# Reading the swaps in a minibinder against an HPr family protein

One leucine stands out at this site: it projects from a target helix, and several side chains of the starting binder gather around it. The target is an HPr family phosphocarrier protein from Sporolactobacillaceae, and the binder is a helical miniprotein of 68 residues.

Target sequence: MKNIVSFNFPIRDFTLEKLIDFYFICSQSGQNVYLYKDGKTCRIERMTELIAFTLTSVEERLLVVVEGEQAKDTLKRIIQKMYVNRQDAHVI

Starting binder: SKKRYFVNLEKFKTKEDVLRFLIELFEKTGMLNPHKLEMLKRFLKEMSFEDVKEIAKEVVEQINELQQ

All structures and binding outcomes here are computer predictions, with nothing measured at the bench.

That leucine is target L55, initially surrounded by binder F26 from helix 1 and K36, M39, L40 and F43 from helix 2. Binder helix 3 runs along the target from R46 to T56. Every swap is in the binder, and each mutant is compared with the parent sequence, meaning the best design so far. Swaps are discarded unless I say they carry forward.

## K36L, E54L and Q62N

Binder K36 hydrogen-bonds to the backbone of target L55 and S57, E54 forms a salt bridge with target R46, and Q62 hydrogen-bonds to target K37, E49, F53 and T56. Changing all three is expected to hurt. No reliable binding geometry emerges, but leucine side chains cannot make those polar bonds, and asparagine has less reach than glutamine.

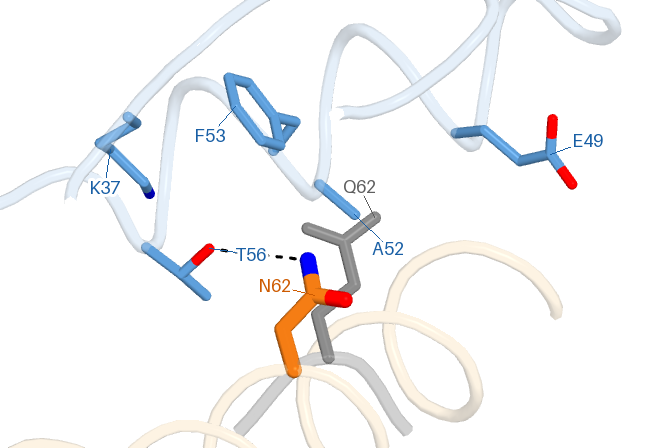
Q62N near target K37, E49, F53 and T56, with the old side chain gray, the new one orange and target residues blue. Here and below, any dashes link polar atoms that lie close in one sampled model; the description keeps to bonds found in a majority of the models.

## F43P and E58R

Binder F43 covers target T15, L16, L19, I51 and L55, while E58 in helix 3 pairs with target R46. This mutant is expected to hurt binding, and its placement is uncertain. Proline may distort helix 2, and arginine would bring a positive charge up to R46.

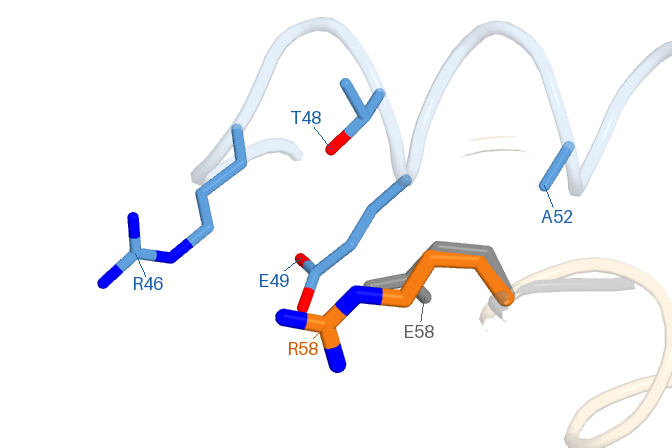
E58R beside target R46, T48 and E49.

## K36R and E58V

The binder's lysine bonds to the target backbone, and its glutamate lies against target R46, T48 and E49. These swaps are expected to hurt badly. With no trustworthy pose the cause is unclear, though keeping a positive charge at 36 is not enough in this combination.

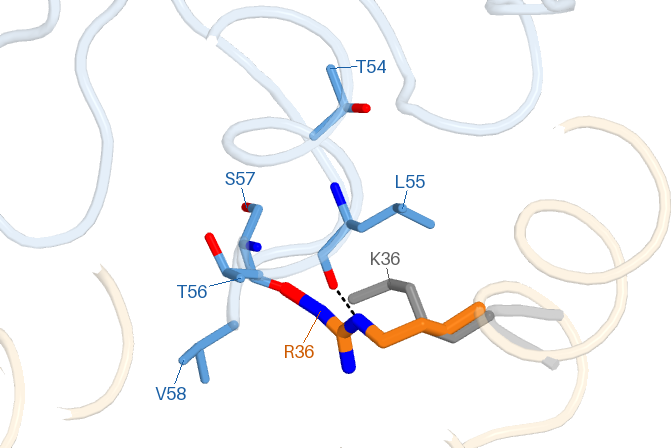
K36R near target L55, T56 and S57.

## K36H and I55N

Binder K36 reaches the end of the target helix, and I55 in helix 3 rests on target T48 and I51. The pair is expected to hurt a great deal. The complex is not confidently modelled; histidine may fall short of the backbone, and asparagine would put a polar group against a greasy surface.

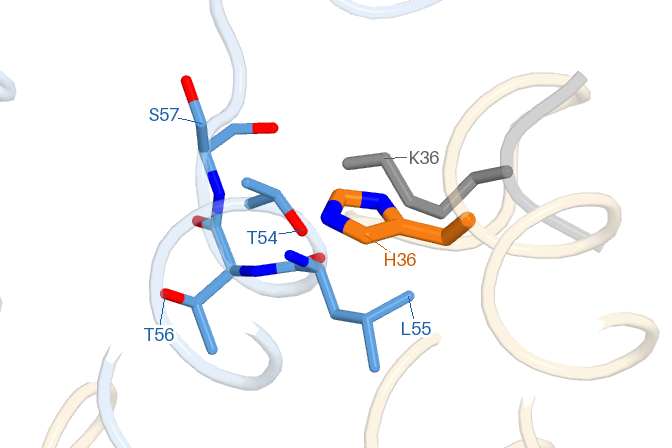
K36H laid onto the earlier pose, near target L55 and S57.

## I55H, Q62R and L66Y

Along binder helix 3, I55 touches target T48 and I51, Q62 bonds around target F53 and T56, and L66 meets target K37. Together the swaps are expected to hurt severely. New contacts cannot be assigned, but three bulkier residues on one face could keep the helix from seating.

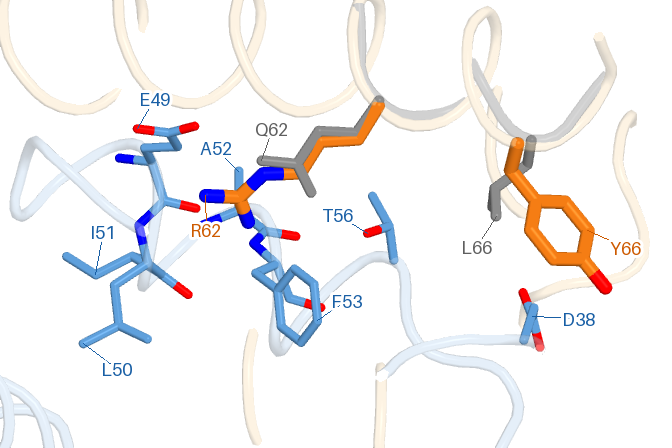
Q62R and L66Y overlaid on the earlier pose, with target D38, E49, F53 and T56.

## V59M and Q62Y

Binder V59 sits on target A52 and T56, one turn from Q62 and its hydrogen bonds. Here the expected effect is neutral. M59 also reaches target L55, while Y62 lies across target E49, A52, F53 and T56 without hydrogen bonding. Added packing and new bonds from binder K36 and E58 may offset the losses, which include binder F26 and L40 leaving L55.

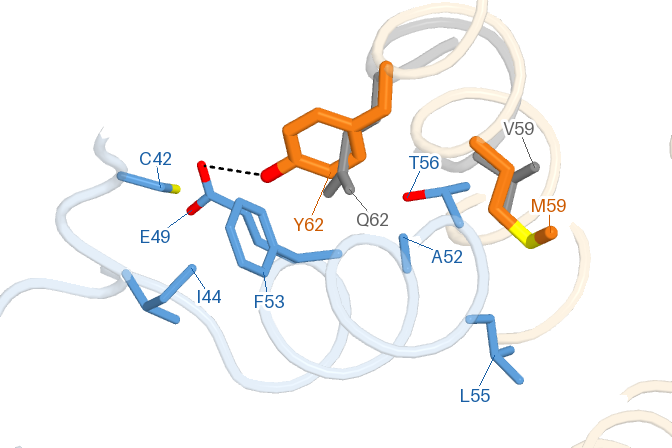
Q62Y and V59M against target E49, A52, F53, L55 and T56.

## L40I, F43L and I63K

Binder L40 touches target L55, F43 spans the patch from target L16 to L55, and I63 only grazes target T56. Predicted binding stays about level. I40 hardly reaches L55, L43 keeps L16 and I51, and K63 remains peripheral. Binder H35 gains bonds to the backbone of target I11 and F14, perhaps compensating for the thinner packing.

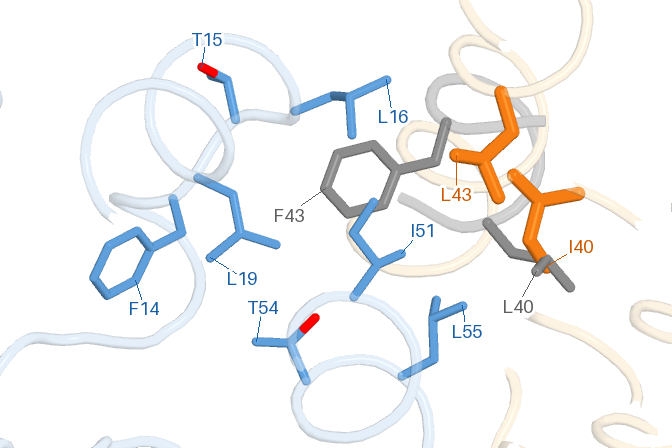
F43L and L40I near target L16, L19, I51 and L55.

## K36M and V59S

Binder K36 bonds to the backbone of target L55 and S57, and V59 covers target A52 and T56. Expect this combination to hurt substantially. There is no dependable structure to inspect, but methionine lacks lysine's hydrogen-bond donor, and serine offers less nonpolar surface than valine.

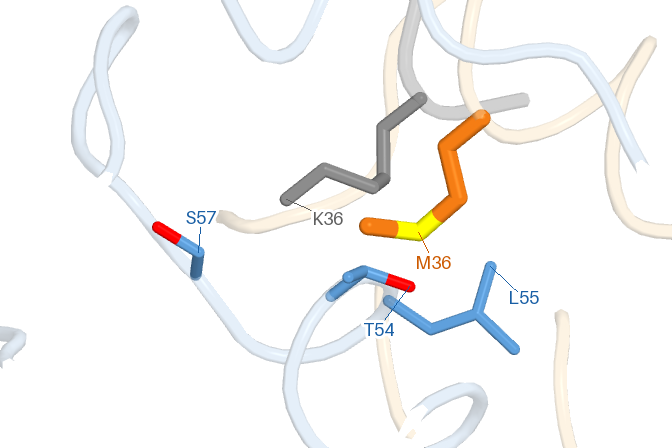
K36M beside target T54, L55 and S57.

## E58P and V59M

These helix 3 neighbours face the target around R46 and A52, respectively. Swapping both is expected to hurt sharply, and the pose is unresolved. Since M59 is tolerated alongside Y62, suspicion falls on proline, which removes a salt bridge and interrupts helical hydrogen bonding.

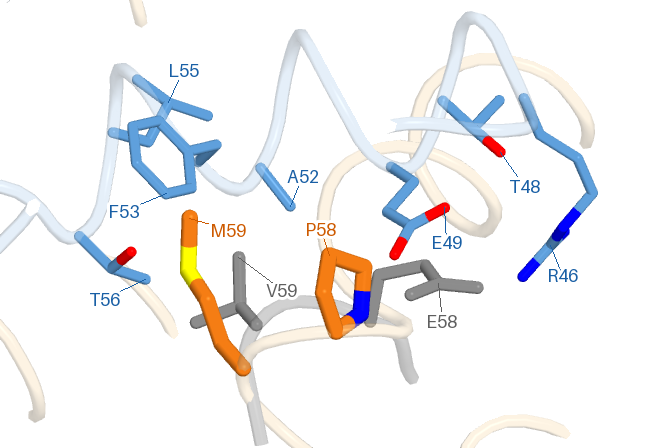
E58P and V59M placed on the earlier pose, near target R46, E49, A52 and T56.

## M31S and I55W

Binder M31, in a loop, leans on target T56 and V58, while I55 fits against target T48 and I51. The mutant is expected to hurt binding greatly. It finds no convincing position, possibly because tryptophan crowds the interface while serine gives up loop packing.

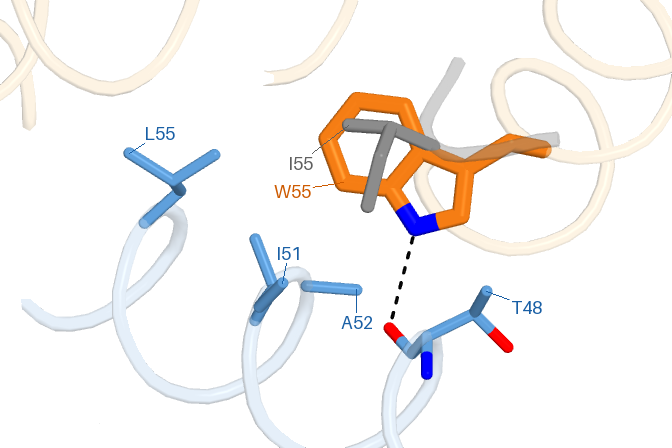
I55W near target T48, I51, A52 and L55.

## E54Y and Q62R

Binder E54 pairs with target R46, and the partners of Q62 include target K37. These replacements are expected to hurt. The geometry is too uncertain to read, although tyrosine cannot keep the salt bridge and arginine might be repelled by K37.

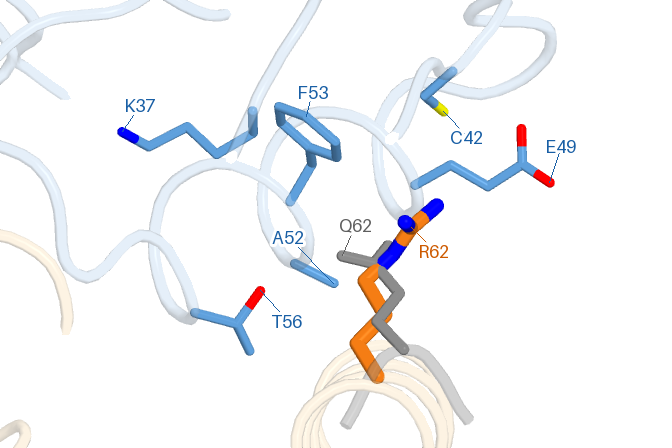
Q62R among target K37, E49, F53 and T56.

## F26W, E58W and V59W

Binder F26 touches target L55, E58 meets target R46, T48 and E49, and V59 contacts target A52 and T56. Three tryptophans are expected to hurt heavily. No clear docking arrangement results. Excess bulk is a plausible cause, but no single ring can be blamed.

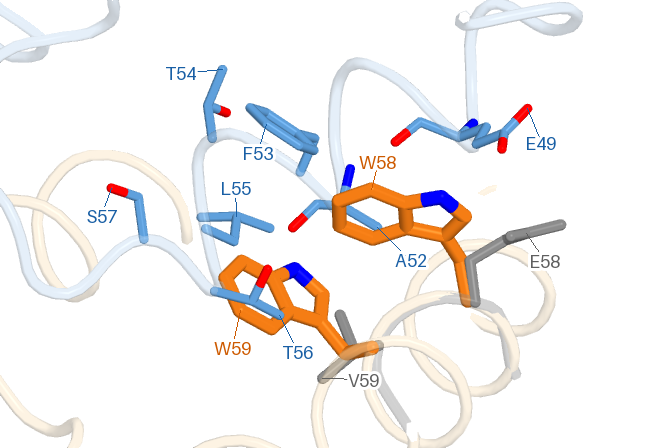
E58W and V59W superimposed on the earlier pose, with target E49, A52, L55 and T56.

## F26S and E58F

Binder F26 rests on target L55. E58 has mixed surroundings, attracted to target R46 but close to the like charge of target E49. This pair is expected to help greatly, and both swaps enter the parent sequence.

F58 lies against R46, T48 and E49, while S26 has no stable target contact. The binder also shifts: its N33 bonds to the backbone of target L55 and S57, and K36 moves over to the backbone of target I11 and F14. The ring probably supplies packing while removing charge repulsion, though its effect cannot be separated from F26S or the shift.

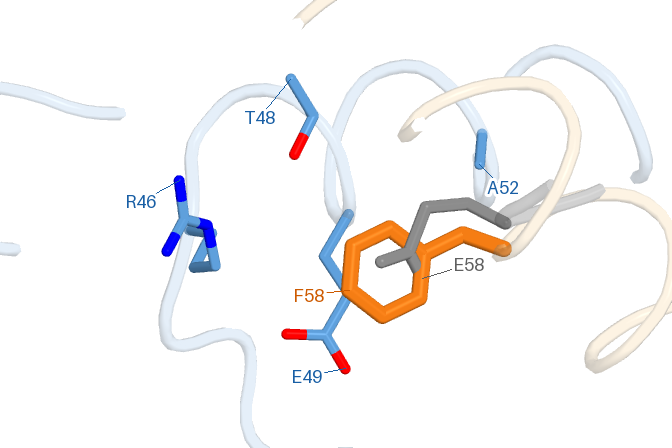
E58F against target R46, T48, E49 and A52.

## M31E and L32Y

In the new parent sequence, both loop residues just brush the target around L55 and V58. Replacing them is expected to hurt. E31 stays marginal, Y32 makes no lasting contact, and binder N33 loses its backbone bonds as K36 returns to target S57. A disturbed loop may outweigh the packing regained by helix 2.

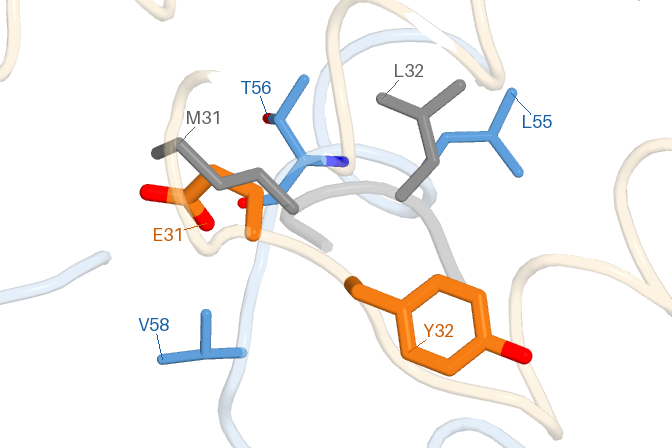
M31E and L32Y near target L55, T56 and V58.

## L32I and L66Y

Binder L32 skims target L55 and V58, and L66 lightly touches target K37, D38 and T56. The swaps are expected to neither help nor hurt. I32 now packs against L55 and Y66 against K37, but binder N33 loses its bond to target S57 and binder L37 leaves L55. The gains and losses seem to cancel.

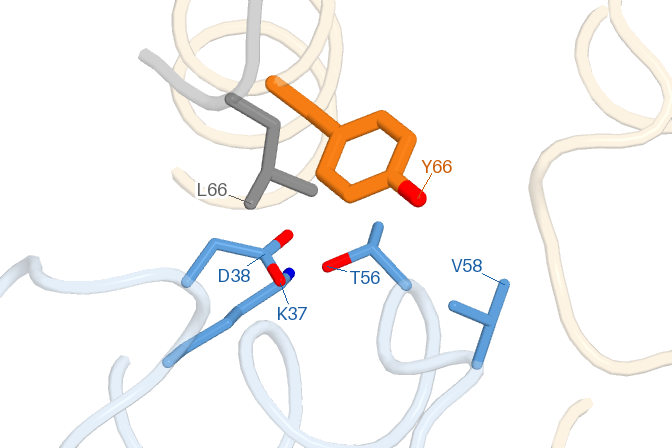
L66Y beside target K37, D38, T56 and V58.

## M31L, F58N and Q62N

Binder M31 is at the fringe, F58 covers target R46, T48 and E49, and Q62 now rests on target F53 and T56. This trio is expected to hurt. L31 remains marginal and N62 hydrogen-bonds to T56, but N58 scarcely reaches the target. Losing the ring's broad contact is a likely contributor.

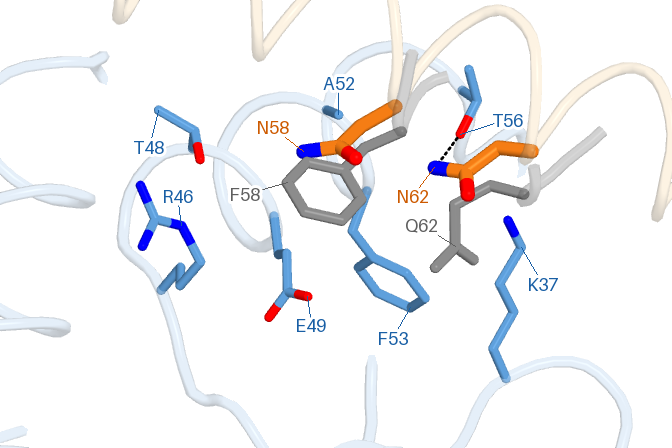
Q62N and F58N with target R46, T48, E49, F53 and T56.

## K36N, F43Q and V59I

Binder K36 bonds to the backbone of target I11 and F14, F43 touches target L16, and V59 meets target A52 and L55. Taken together, the changes are expected to hurt. N36 bonds to the backbone of target T54 instead, Q43 keeps L16, and I59 adds target T56. The shorter reach at 36 may matter, as may lost contacts between binder N33 and target S57, and between binder E54 and target R46.

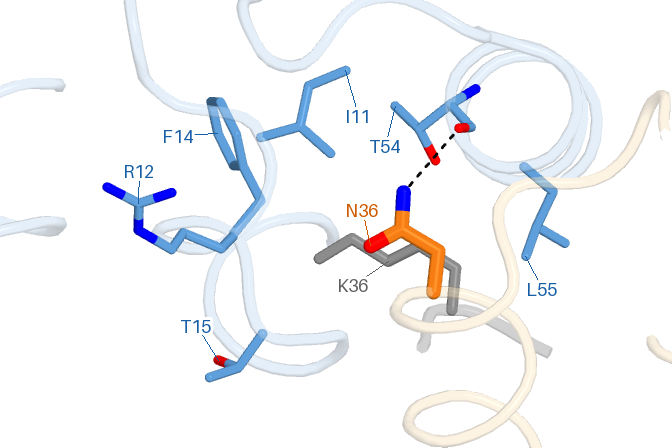
K36N near target I11, F14, T54 and L55.

## T14S and S26L

Neither binder T14, in a loop, nor S26, in helix 1, holds a steady target contact. The mutant is expected to help binding, and it becomes the parent sequence.

S14 still makes no steady contact, whereas L26 settles onto target L55. Binder K36 again bonds to the L55 backbone, H35 takes over the bond to target F14, and N33 gives up its bonds. Restored hydrophobic cover at 26 is the likelier explanation, although neither swap is tested alone.

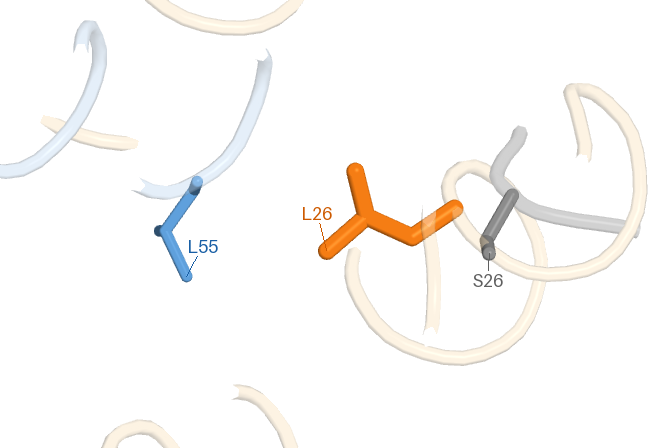
S26L beside target L55.

## R42E, F43V and F58Y

Binder R42 in helix 2 touches target L16, F43 contacts target L16, I51 and L55, and F58 covers target R46, T48 and E49. These swaps are expected to help, and all three carry forward.

E42 adds a hydrogen bond to the L16 backbone, V43 keeps only L16, and Y58 retains the ring's partners. Target L16 lies at the start of a helical stretch, where exposed backbone NH groups often suit a carboxylate. That could explain the gain, but the three effects are not separated.

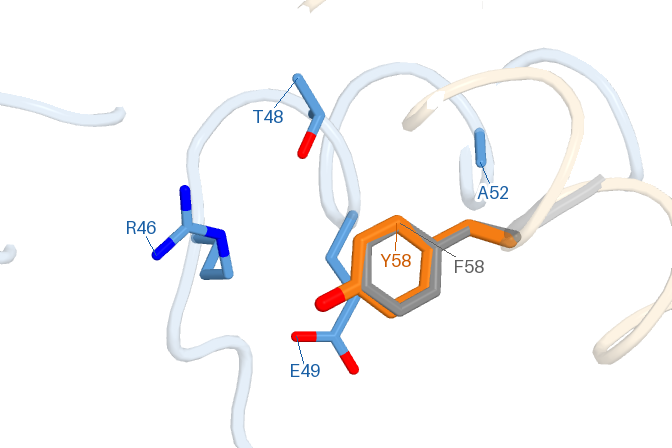
F58Y against target R46, T48, E49 and A52.

## The combined swaps: T14S, F26L, R42E, F43V and E58Y

That last mutant is the best design overall. Its interface is confidently modelled, and its predicted binding is far better than that of the starting binder.

Final binder: SKKRYFVNLEKFKSKEDVLRFLIELLEKTGMLNPHKLEMLKEVLKEMSFEDVKEIAKYVVEQINELQQ

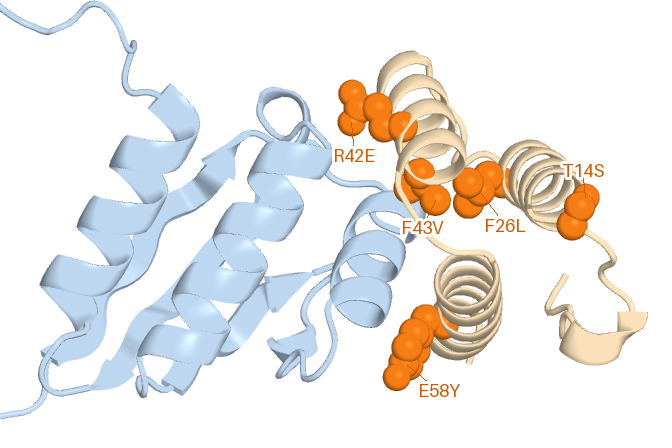
The whole final complex, with the target pale blue, the binder pale orange and side chains that differ from the start as orange spheres.

## What this target wants from a binder

The predictions favor a hydrophobic collar around target L55, supplied by binder L26, M39, L40 and V59, with binder I55 covering target T48 and I51 nearby. Methionine appears tolerable at 59. Every mutant that replaces binder I55, whether with asparagine, histidine or tryptophan, is expected to hurt greatly.

Over target R46, T48 and E49, they favor phenylalanine or tyrosine at binder 58, while binder E54 keeps the salt bridge to R46. Near target L16, the favored combination is glutamate at binder 42 and a nonpolar residue at 43, which need not be aromatic.

They also favor polar side chains that reach the target backbone, as binder H35, K36 and Q62 do. Lysine is the safest choice at 36, since every mutant lacking it fares worse, whereas tyrosine can stand in at 62 alongside M59.

The predictions argue against proline in the contact helices, several bulky additions on one face, arginine at 62, and small polar residues at 55, 58 or 59. Because every mutant combines swaps, these preferences for single positions remain inferences.